How can a small protein hold on to a surface where nonpolar patches lie between charged side chains? Covering the patches sheds water, but any charge covered along with them needs a new partner. That was the problem posed by this site on 7-cyano-7-deazaguanine synthase from Cupriavidus taiwanensis.

Here is the target: MTQRAIVLLSGGLDSATVLAMARAQGFETYALSMRYGQRHSSELEAAKRVAAALGAVRHEIVDLDLRRFGGSALTDDALEVPTDGASGGIPVTYVPARNTIMLSLALGWAEAVGGRDLFFGANAVDYSGYPDCRPEYVAAYETLANLATKAGVEGDRFRVHAPIIDMTKGEIIRAGIALGVDYSLTVSCYQADDDGRACGVCDSCRIRRAGFEAAGVPDPTRYQAAA

And here is the starting design, a minibinder of 78 residues: MRVGGYSLEITIEDEIRNGKEVFVAYLKIFKNGEFVETIIVAFYKMGQMRHAKNTEEAKRRIREYFIWIFESRAKRLQ

Predicted structure:
Amino acid sequence: MTQRAIVLLSGGLDSATVLAMARAQGFETYALSMRYGQRHSSELEAAKRVAAALGAVRHEIVDLDLRRFGGSALTDDALEVPTDGASGGIPVTYVPARNTIMLSLALGWAEAVGGRDLFFGANAVDYSGYPDCRPEYVAAYETLANLATKAGVEGDRFRVHAPIIDMTKGEIIRAGIALGVDYSLTVSCYQADDDGRACGVCDSCRIRRAGFEAAGVPDPTRYQAAA
Amino acid sequence: MRVGGYSLEITIEDEIRNGKEVFVAYLKIFKNGEFVETIIVAFYKMGQMRHAKNTEEAKRRIREYFIWIFESRAKRLQ
């Protein structure tokens, strides 16, 4: 009997790998992406390409404009995306409660389609400053999922998967290559242009570039021209 | 294991990386007896193996994972 999994898919390297991992575990995959109030984004267009390439059965895109809340360099035009990689505490690129919001949408969808498995790309190695990327968060959310649903309360238990949580970027890339992931389809840059070209200087770009180097794989990323 | 002219060997080593328990799996692929490549994947206990009941189950799931990879590659080559 084929089992169904909901996979959070952002269009970036990590979420693409997680989608492939869910498929490799035998799940029929249902991809969920969020549109942050923008009409179109290169990251969302990448998510569509990745979902198609990796054989997602359905891909749902939810409009949810978190920009009205502010407080993140990724959602607040007044904040600059850091280029030096150093900041104390929780980074300005943190979007308040993003994984909790997305997992809760995924949970509702999972119950509706008879799935019991939620996959997301939380990574504690490269993103240790983000509270919703930590192992204790994953465990707590899984507990919540089973308390918050009819299926969970009745003993048909949900599982929350963070398969890349302890992996280095190089390890993620090697696993994805083994699974047939084409990373040229992905966009990871916080400041990508309309064509999906990476800025080359943000934290995500530096981590991504180093990851391909560590994996011994040519970097397929298209970079913006120097200004 | 063999599929057509391809065969594979799977080796799994228990390791600790940065204080984390991990199974490092090696898939060696041969075609007509000749070495083709080795695929190496790390399976962290709290990551991909989070829901495995024990080490024996974790290693069984890793072998199934590599069989899936091997079969998927064989299909793409046909």
């Amino acid at each position: 009997m084929t089992q169904r999994a909901i996979v959070l898919l952002s269009g970036g390297l990590d979420s693409a790998t997680v989608l492939a991992m869910a498929r490799a575990q035998g799940f029929e995959t249902y991809a969920l992406s969020m549109r942050y109030g923008q009409r179109h984004s290169s990251e969302l267009e990448a998510a569509k390409r990745v979902a198609a390439a990796l054989g997602a059965v359905r891909h749902e895109i939810v409009d949810l404009d978190l920009r009205r809340f502010g407080g993140s360099a990724l959602t607040d035009d007044a904040l600059e995306v850091p280029t030096d990689g150093a900041s104390g505490g929780i980074p300005v690129t943190y979007v308040p409660a993003r994984n909790t919001i997305m997992l809760s949408l995924a949970l509702g969808w999972a119950e509706a389609v008879g799935g019991r498995d939620l996959f997301f790309g939380a990574n504690a190695v490269d993103y240790s400053g983000y509270p919703d990327c930590r192992p204790e968060y994953v465990a707590a959310y899984e507990t919540l999922a089973n308390l918050a649903t009819k299926a969970g309360v009745e003993g048909d238990r949900f599982r929350v998967h963070a398969p890349i949580i302890d992996m280095t970027k190089g390890e993620i890339i090697r696993a994805g290559i083994a699974l047939g992931v084409d990373y040229s389809l992905t966009v990871s840059c916080y400041q990508a242009d309309d064509d999906g070209r990476a800025c080359g200087v943000c934290d995500s770009c530096r981590i991504r570039r180093a990851g391909f180097e560590a994996a011994g794989v040519p970097d397929p990323t298209r970079y913006q021209a120097a200004a | 294991m063999r599929v057509g002219g391809y065969s594979l060997e799977i080796t799994i080593e228990d390791e600790i990386r940065n204080g984390k328990e991990v199974f490092v799996a090696y898939l060696k692929i041969f075609k007509n007896g000749e070495f083709v490549e080795t695929i190496i994947v790390a399976f962290y206990k709290m990551g991909q193996m989070r829901h495995a009941k024990n080490t024996e189950e974790a290693k069984r799931r890793i072998r199934e994972y590599f069989i899936w990879i091997f079969e998927s590659r064989a299909k793409r080559l046909q």

Every structure and outcome I describe is a computed prediction, untested by experiment.

At the start, the binder's strands met the target's acidic Asp166 and Glu171, its first helix reached target Glu142 and Pro163, and its second helix covered target Ala24 and Leu179.

The first mutant combined Y65F and W68K in the second helix, where both original rings rested on target Ala24 and Leu179. The predicted binding call was a gain. Binder Phe65 kept both contacts, and Lys68 hydrogen-bonded to the backbone of target Ala24. The hydroxyl and the indole thus seemed dispensable, though neither mutation could be credited alone. Both were carried forward.

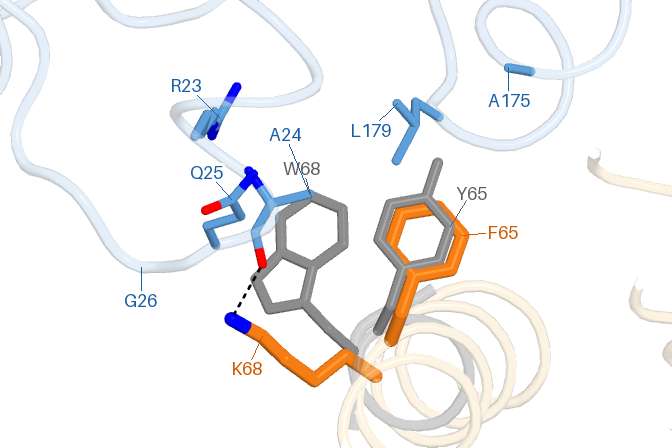
Y65F and W68K are shown near target Ala24, Gln25 and Leu179, with old side chains gray, new ones orange and target residues blue. These views use one predicted model apiece and draw its polar contacts as dashes; only those that persist from model to model count as bonds in the text.

Next came A42I and Q48F. The binder's Ala42, on the third strand, lay against target Glu171; its Gln48, on the first helix, touched target Met21 and Pro163, sharing a backbone hydrogen bond with the proline. With these mutations, the binder was predicted to bind far more loosely. It could not be placed reliably, perhaps because one of the larger side chains did not fit.

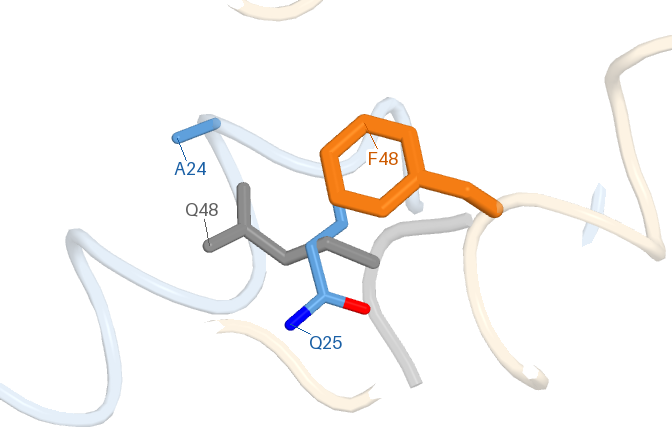
Q48F appears near target Ala24 and Gln25, with the old binder laid onto the new pose.

G47S changed a first-helix glycine that only grazed target Ala162, Pro163 and Ile165. Computed engagement was greatly reduced relative to the best design so far. The serine touched target Ile165 and hydrogen-bonded to Asp166, but binder Val41, Ala42 and Gln48 each lost packing. The new bond may have come at the expense of the surrounding fit.

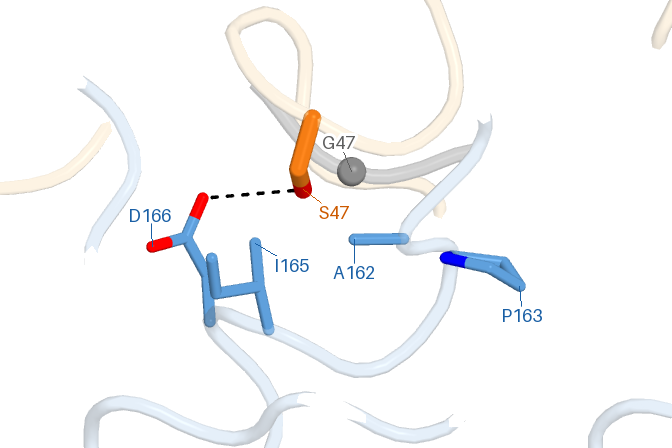
G47S is shown among target Ala162, Pro163, Ile165 and Asp166.

K20R came with Y44N. On the binder's second strand, Lys20 formed a salt bridge with target Asp166; on its third, Tyr44 lay against target Asp166, Met167 and Glu171, hydrogen-bonding to the glutamate. A binder taking on this pair was expected to be badly impaired. Its Arg20 kept the bridge, and its Asn44 hydrogen-bonded to target Asp166, but the pose shifted and binder Gln48 lost its backbone bond, possibly part of the cost.

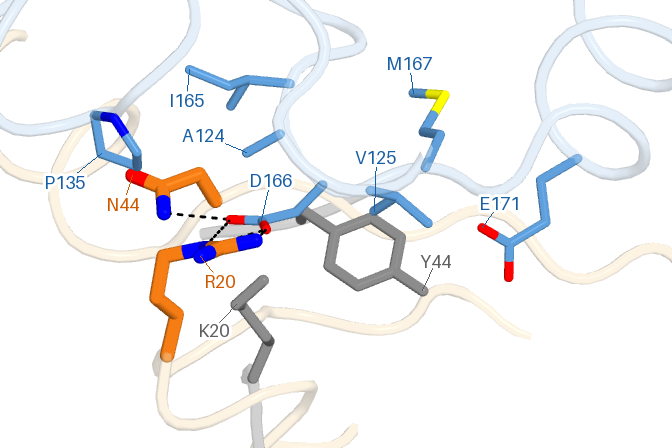
K20R and Y44N are shown near target Pro135, Asp166 and Glu171.

Y44L and G47I replaced that same tyrosine and the glycine beside target Pro163. The modelled call was a large loss, with no dependable pose. Leucine could not supply the tyrosine's hydrogen bond, and the branched isoleucine may have crowded the helix.

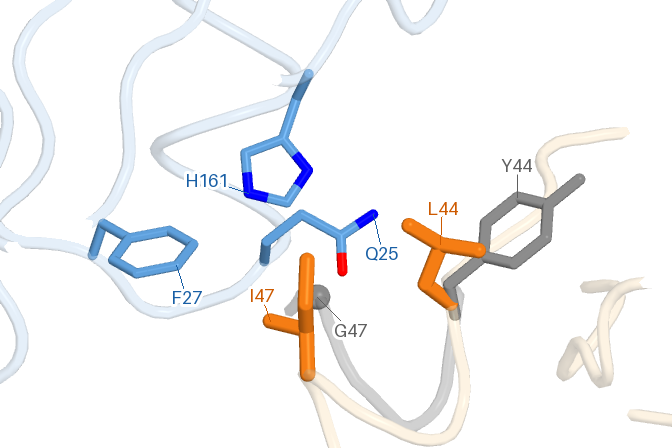
Y44L and G47I appear near target Gln25, Phe27 and His161, with the old binder overlaid on the new pose.

Q48R and I69S altered both helices: the glutamine had touched target Met21 and Pro163, the isoleucine target Ala178 and Leu179. Once these were in place, predicted binding was much weaker. No convincing complex emerged. Serine would cover the nonpolar patch poorly, although the arginine could equally have been responsible.

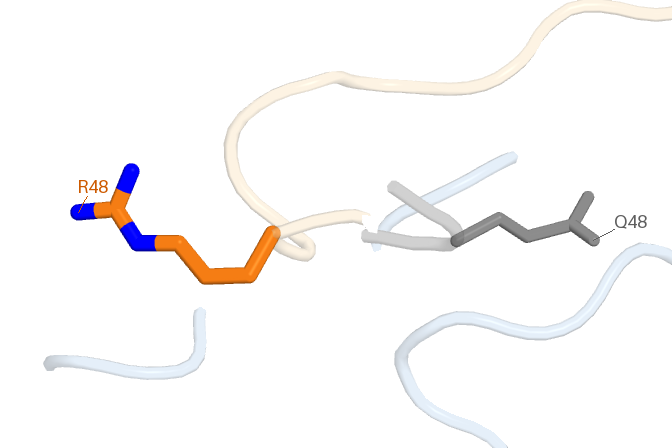
Q48R is shown with the old binder laid onto the new pose and no target residue close enough to draw.

G47N put an amide where glycine had brushed target Ala162, Pro163 and Ile165. Modelled engagement fell far below that of the best design so far. The placement was uncertain; a polar group may have been hard to accommodate there.

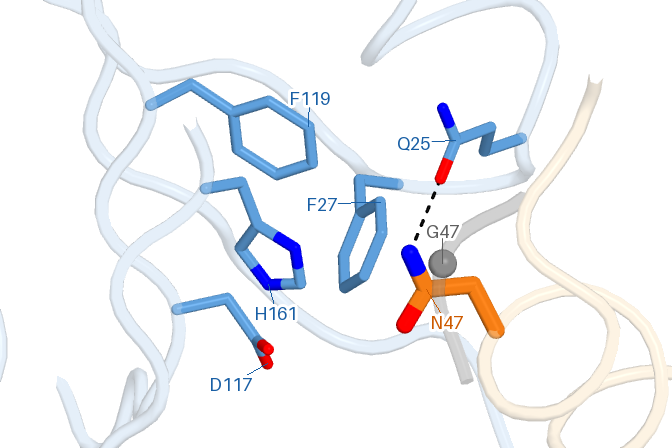
G47N appears near target Phe27, Phe119 and His161, with the old binder superposed on the new pose.

Another mutant paired Y44N with G47L, replacing the ring on target Met167 and Glu171 and the glycine near target Ile165. Engagement was expected to be roughly preserved. The pose, however, moved: binder Leu47 sat against target Pro135, Val138, Ala139 and Ile165, while binder Asn44 hydrogen-bonded to target Asp166. New nonpolar packing plausibly offset contacts lost elsewhere. The best design so far stayed as it was.

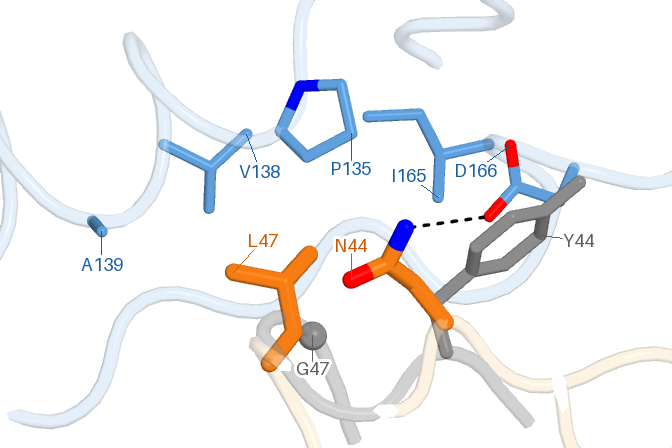
Y44N and G47L appear by target Pro135, Val138, Ala139, Ile165 and Asp166, with the old binder laid onto the new pose.

H51Q replaced a first-helix histidine that hydrogen-bonded to target Glu142 and leaned on Arg159 and His161. The computed call was a heavy loss, and the binder found no settled position. Glutamine can also form hydrogen bonds, so the ring's shape may have mattered.

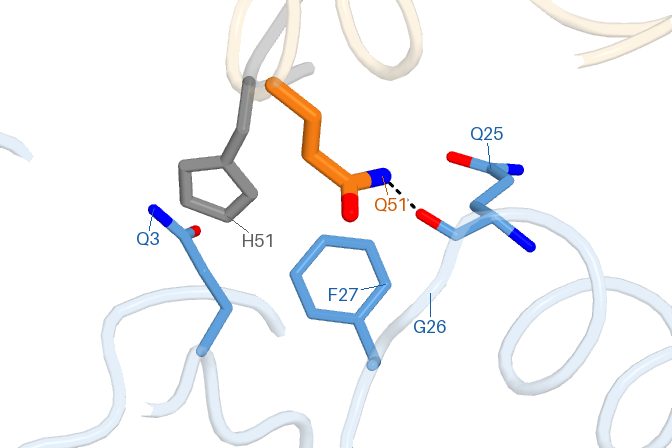
H51Q appears near target Gln25, Gly26 and Phe27, with the old binder overlaid on the new pose.

Y44N was then tried alone, removing the ring that spanned target Asp166, Met167 and Glu171. This mutant was predicted to hold the target far more loosely, and had no trustworthy pose. With glycine still at binder position 47, there was apparently nothing to make up for the tyrosine's packing.

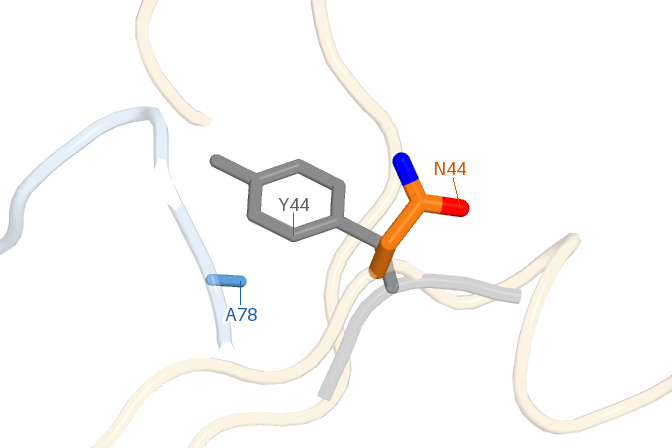
Y44N appears near target Ala78, with the old binder superposed on the new pose.

K20R, T38E, G47L and R76Q arrived together. The lysine had paired with target Asp166 and the glycine had skimmed Ile165, while binder Thr38 and Arg76 made no steady contact. Predicted engagement was sharply reduced. With no reliable pose, contacts could not explain why, but leucine at binder position 47 was evidently no guarantee.

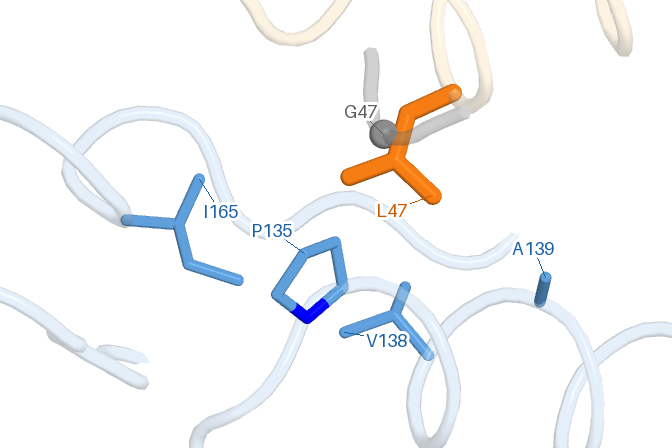
G47L appears by target Pro135, Val138, Ala139 and Ile165, with the old binder laid onto the new pose.

G47D introduced an acid at the glycine bordering target Pro163 and Ile165. Engagement was expected to suffer severely, and the binder's position was unresolved. A carboxylate would probably be costly to bury among nonpolar residues, particularly near target Asp166.

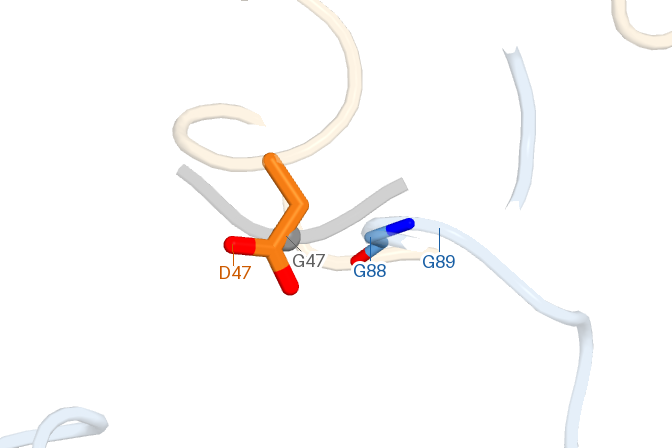
G47D appears near target Gly88 and Gly89, with the old binder overlaid on the new pose.

G47W gave that same lightly touching position the largest side chain. The predicted call was a large loss, without a credible pose. The indole may simply have been too bulky.

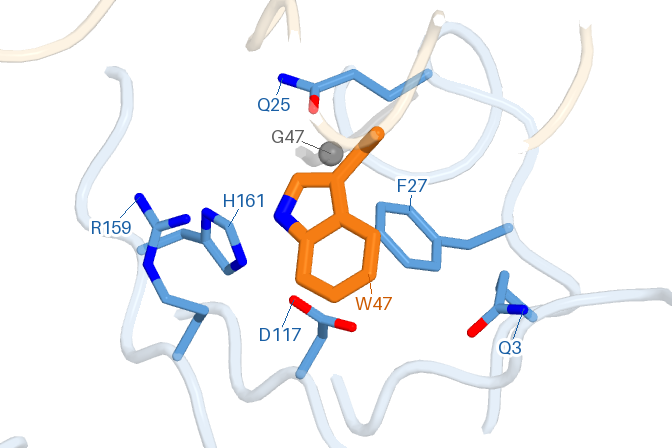
G47W appears near target Phe27, Arg159 and His161, with the old binder superposed on the new pose.

The next mutant carried F23L, I39V, M46R and E64K. Binder Ile39 had grazed target Ala178, and binder Met46 target Ala162, Ile165 and Asp166; the other two had no lasting contact. With this set, modelled binding was much looser. No clear pose formed, and the cause could not be assigned.

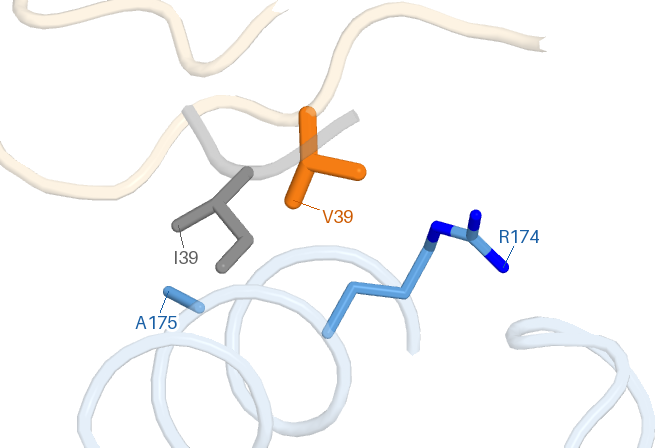
I39V appears near target Arg174 and Ala175, with the old binder laid onto the new pose.

G47L was also combined with E57D, F66M and I67E. The glycine had barely reached target Ala162, Pro163 and Ile165, and the other three, on the second helix, had no steady target partner. Computed engagement improved on the best design so far. The pose shifted, and binder Leu47 settled against target Pro135, Val138, Ala139 and Ile165. Salt bridges moved too: binder Arg17 went from target Glu171 to Asp166, and binder Lys20 from target Asp166 to Glu136. Leucine seemed to suit this nonpolar patch, but its companions may have helped indirectly, through the binder's fold. All four were kept.

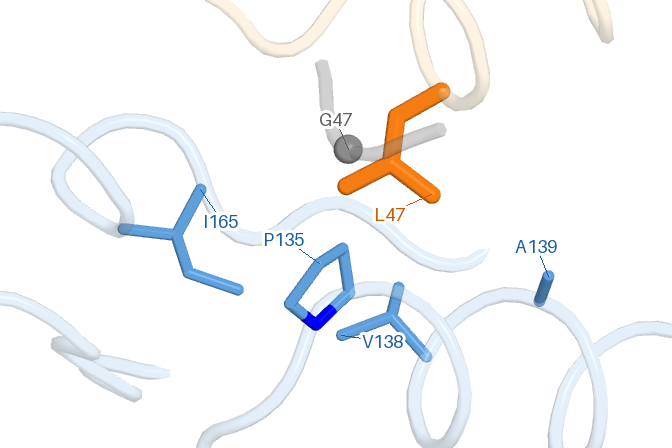
G47L is shown with target Pro135, Val138, Ala139 and Ile165, the old binder overlaid on the new pose.

On this background came Y44N, at a tyrosine that now rested on target Pro135, Ile165 and Asp166. Engagement was expected to be slightly enhanced. The asparagine touched target Pro135 and hydrogen-bonded to Asp166, and binder Arg17 regained its bridge to target Glu171. Recall that this very mutation had been predicted to do great harm earlier. In the shifted pose, with binder Leu47 supplying packing, the ring was presumably no longer needed. The mutation was carried forward.

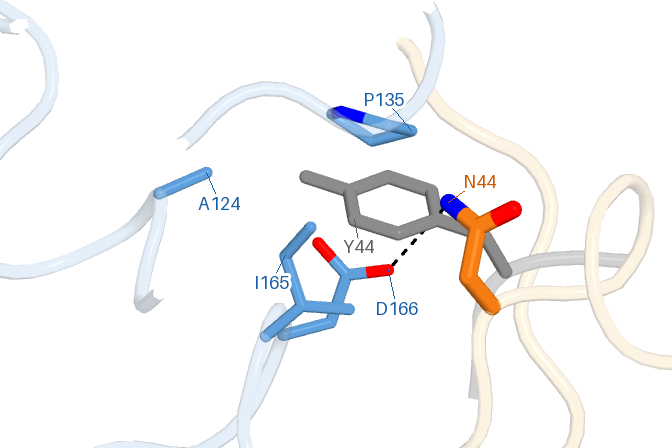
Y44N is shown among target Ala124, Pro135, Ile165 and Asp166.

R17Y, I39D, V41I and H51V followed. The arginine had bonded to target Glu171 and the Asp166 backbone, the isoleucine touched target Ala175, the valine target Met167, and the histidine target Glu142 and Arg159. The modelled call was a large loss. No dependable pose remained, plausibly because two target acids lost partners while a binder acid replaced a nonpolar contact.

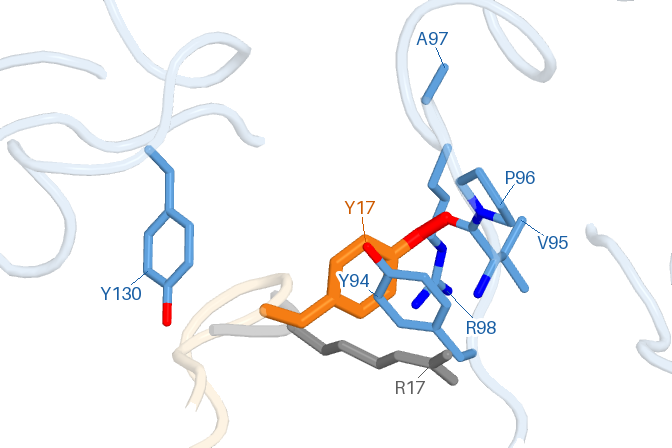
R17Y appears near target Tyr94, Arg98 and Tyr130, with the old binder superposed on the new pose.

R61Y and R73W changed the second helix, where binder Arg61 sat near the like charge of target Arg159, and binder Arg73 met target Ala178 through packing and a backbone hydrogen bond. This mutant was predicted to bind about as before. The tyrosine hydrogen-bonded to target Gln25, and the tryptophan kept both interactions with target Ala178, suggesting that neither charge mattered greatly. The pair was not retained.

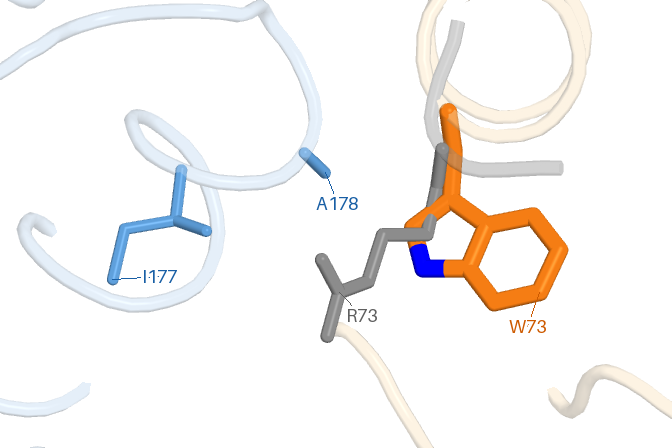
R73W is shown beside target Ile177 and Ala178.

The best design overall therefore carried Y44N, G47L, E57D, Y65F, F66M, I67E and W68K. Its predicted binding was far better than the start's, and its interface was modelled with confidence.

Here is its sequence: MRVGGYSLEITIEDEIRNGKEVFVAYLKIFKNGEFVETIIVAFNKMLQMRHAKNTEDAKRRIREFMEKIFESRAKRLQ

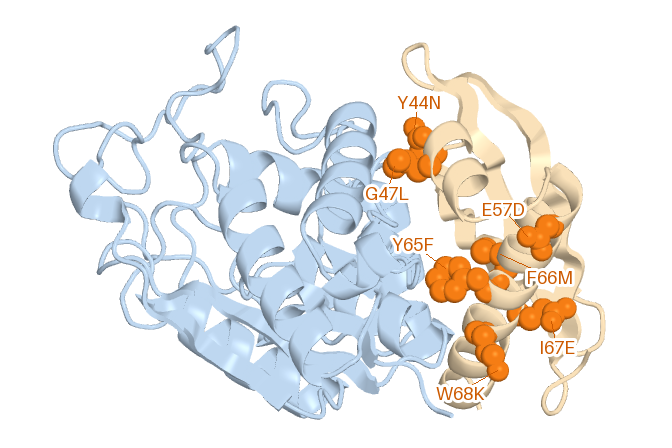
The whole final complex is shown with the target pale blue, the binder pale orange and side chains that differ from the start as orange spheres.

So what did this target want? The predictions favored leucine at binder position 47, against target Pro135, Val138, Ala139 and Ile165, although it brought a gain only alongside E57D, F66M and I67E. Binder position 44 depended on that setting: tyrosine in the original pose, and by a slight margin asparagine, bonded to target Asp166, in the shifted one. The favored design met target Glu171 with binder Arg17, and target Glu142 with binder Arg50 and His51; of those three, only the histidine was tested alone. Its second helix laid Phe65 on target Met21 and Gln25, Lys68 on target Ala24, and the nonpolar Ile69 on target Leu179.

The predictions disfavored serine, asparagine, aspartate or tryptophan at binder position 47, glutamine at 51, and combinations that put polar side chains at 39 or 69. Above all, they favored keeping the nonpolar patches covered and the acids partnered, with each side chain judged in the pose that the rest of the binder adopted.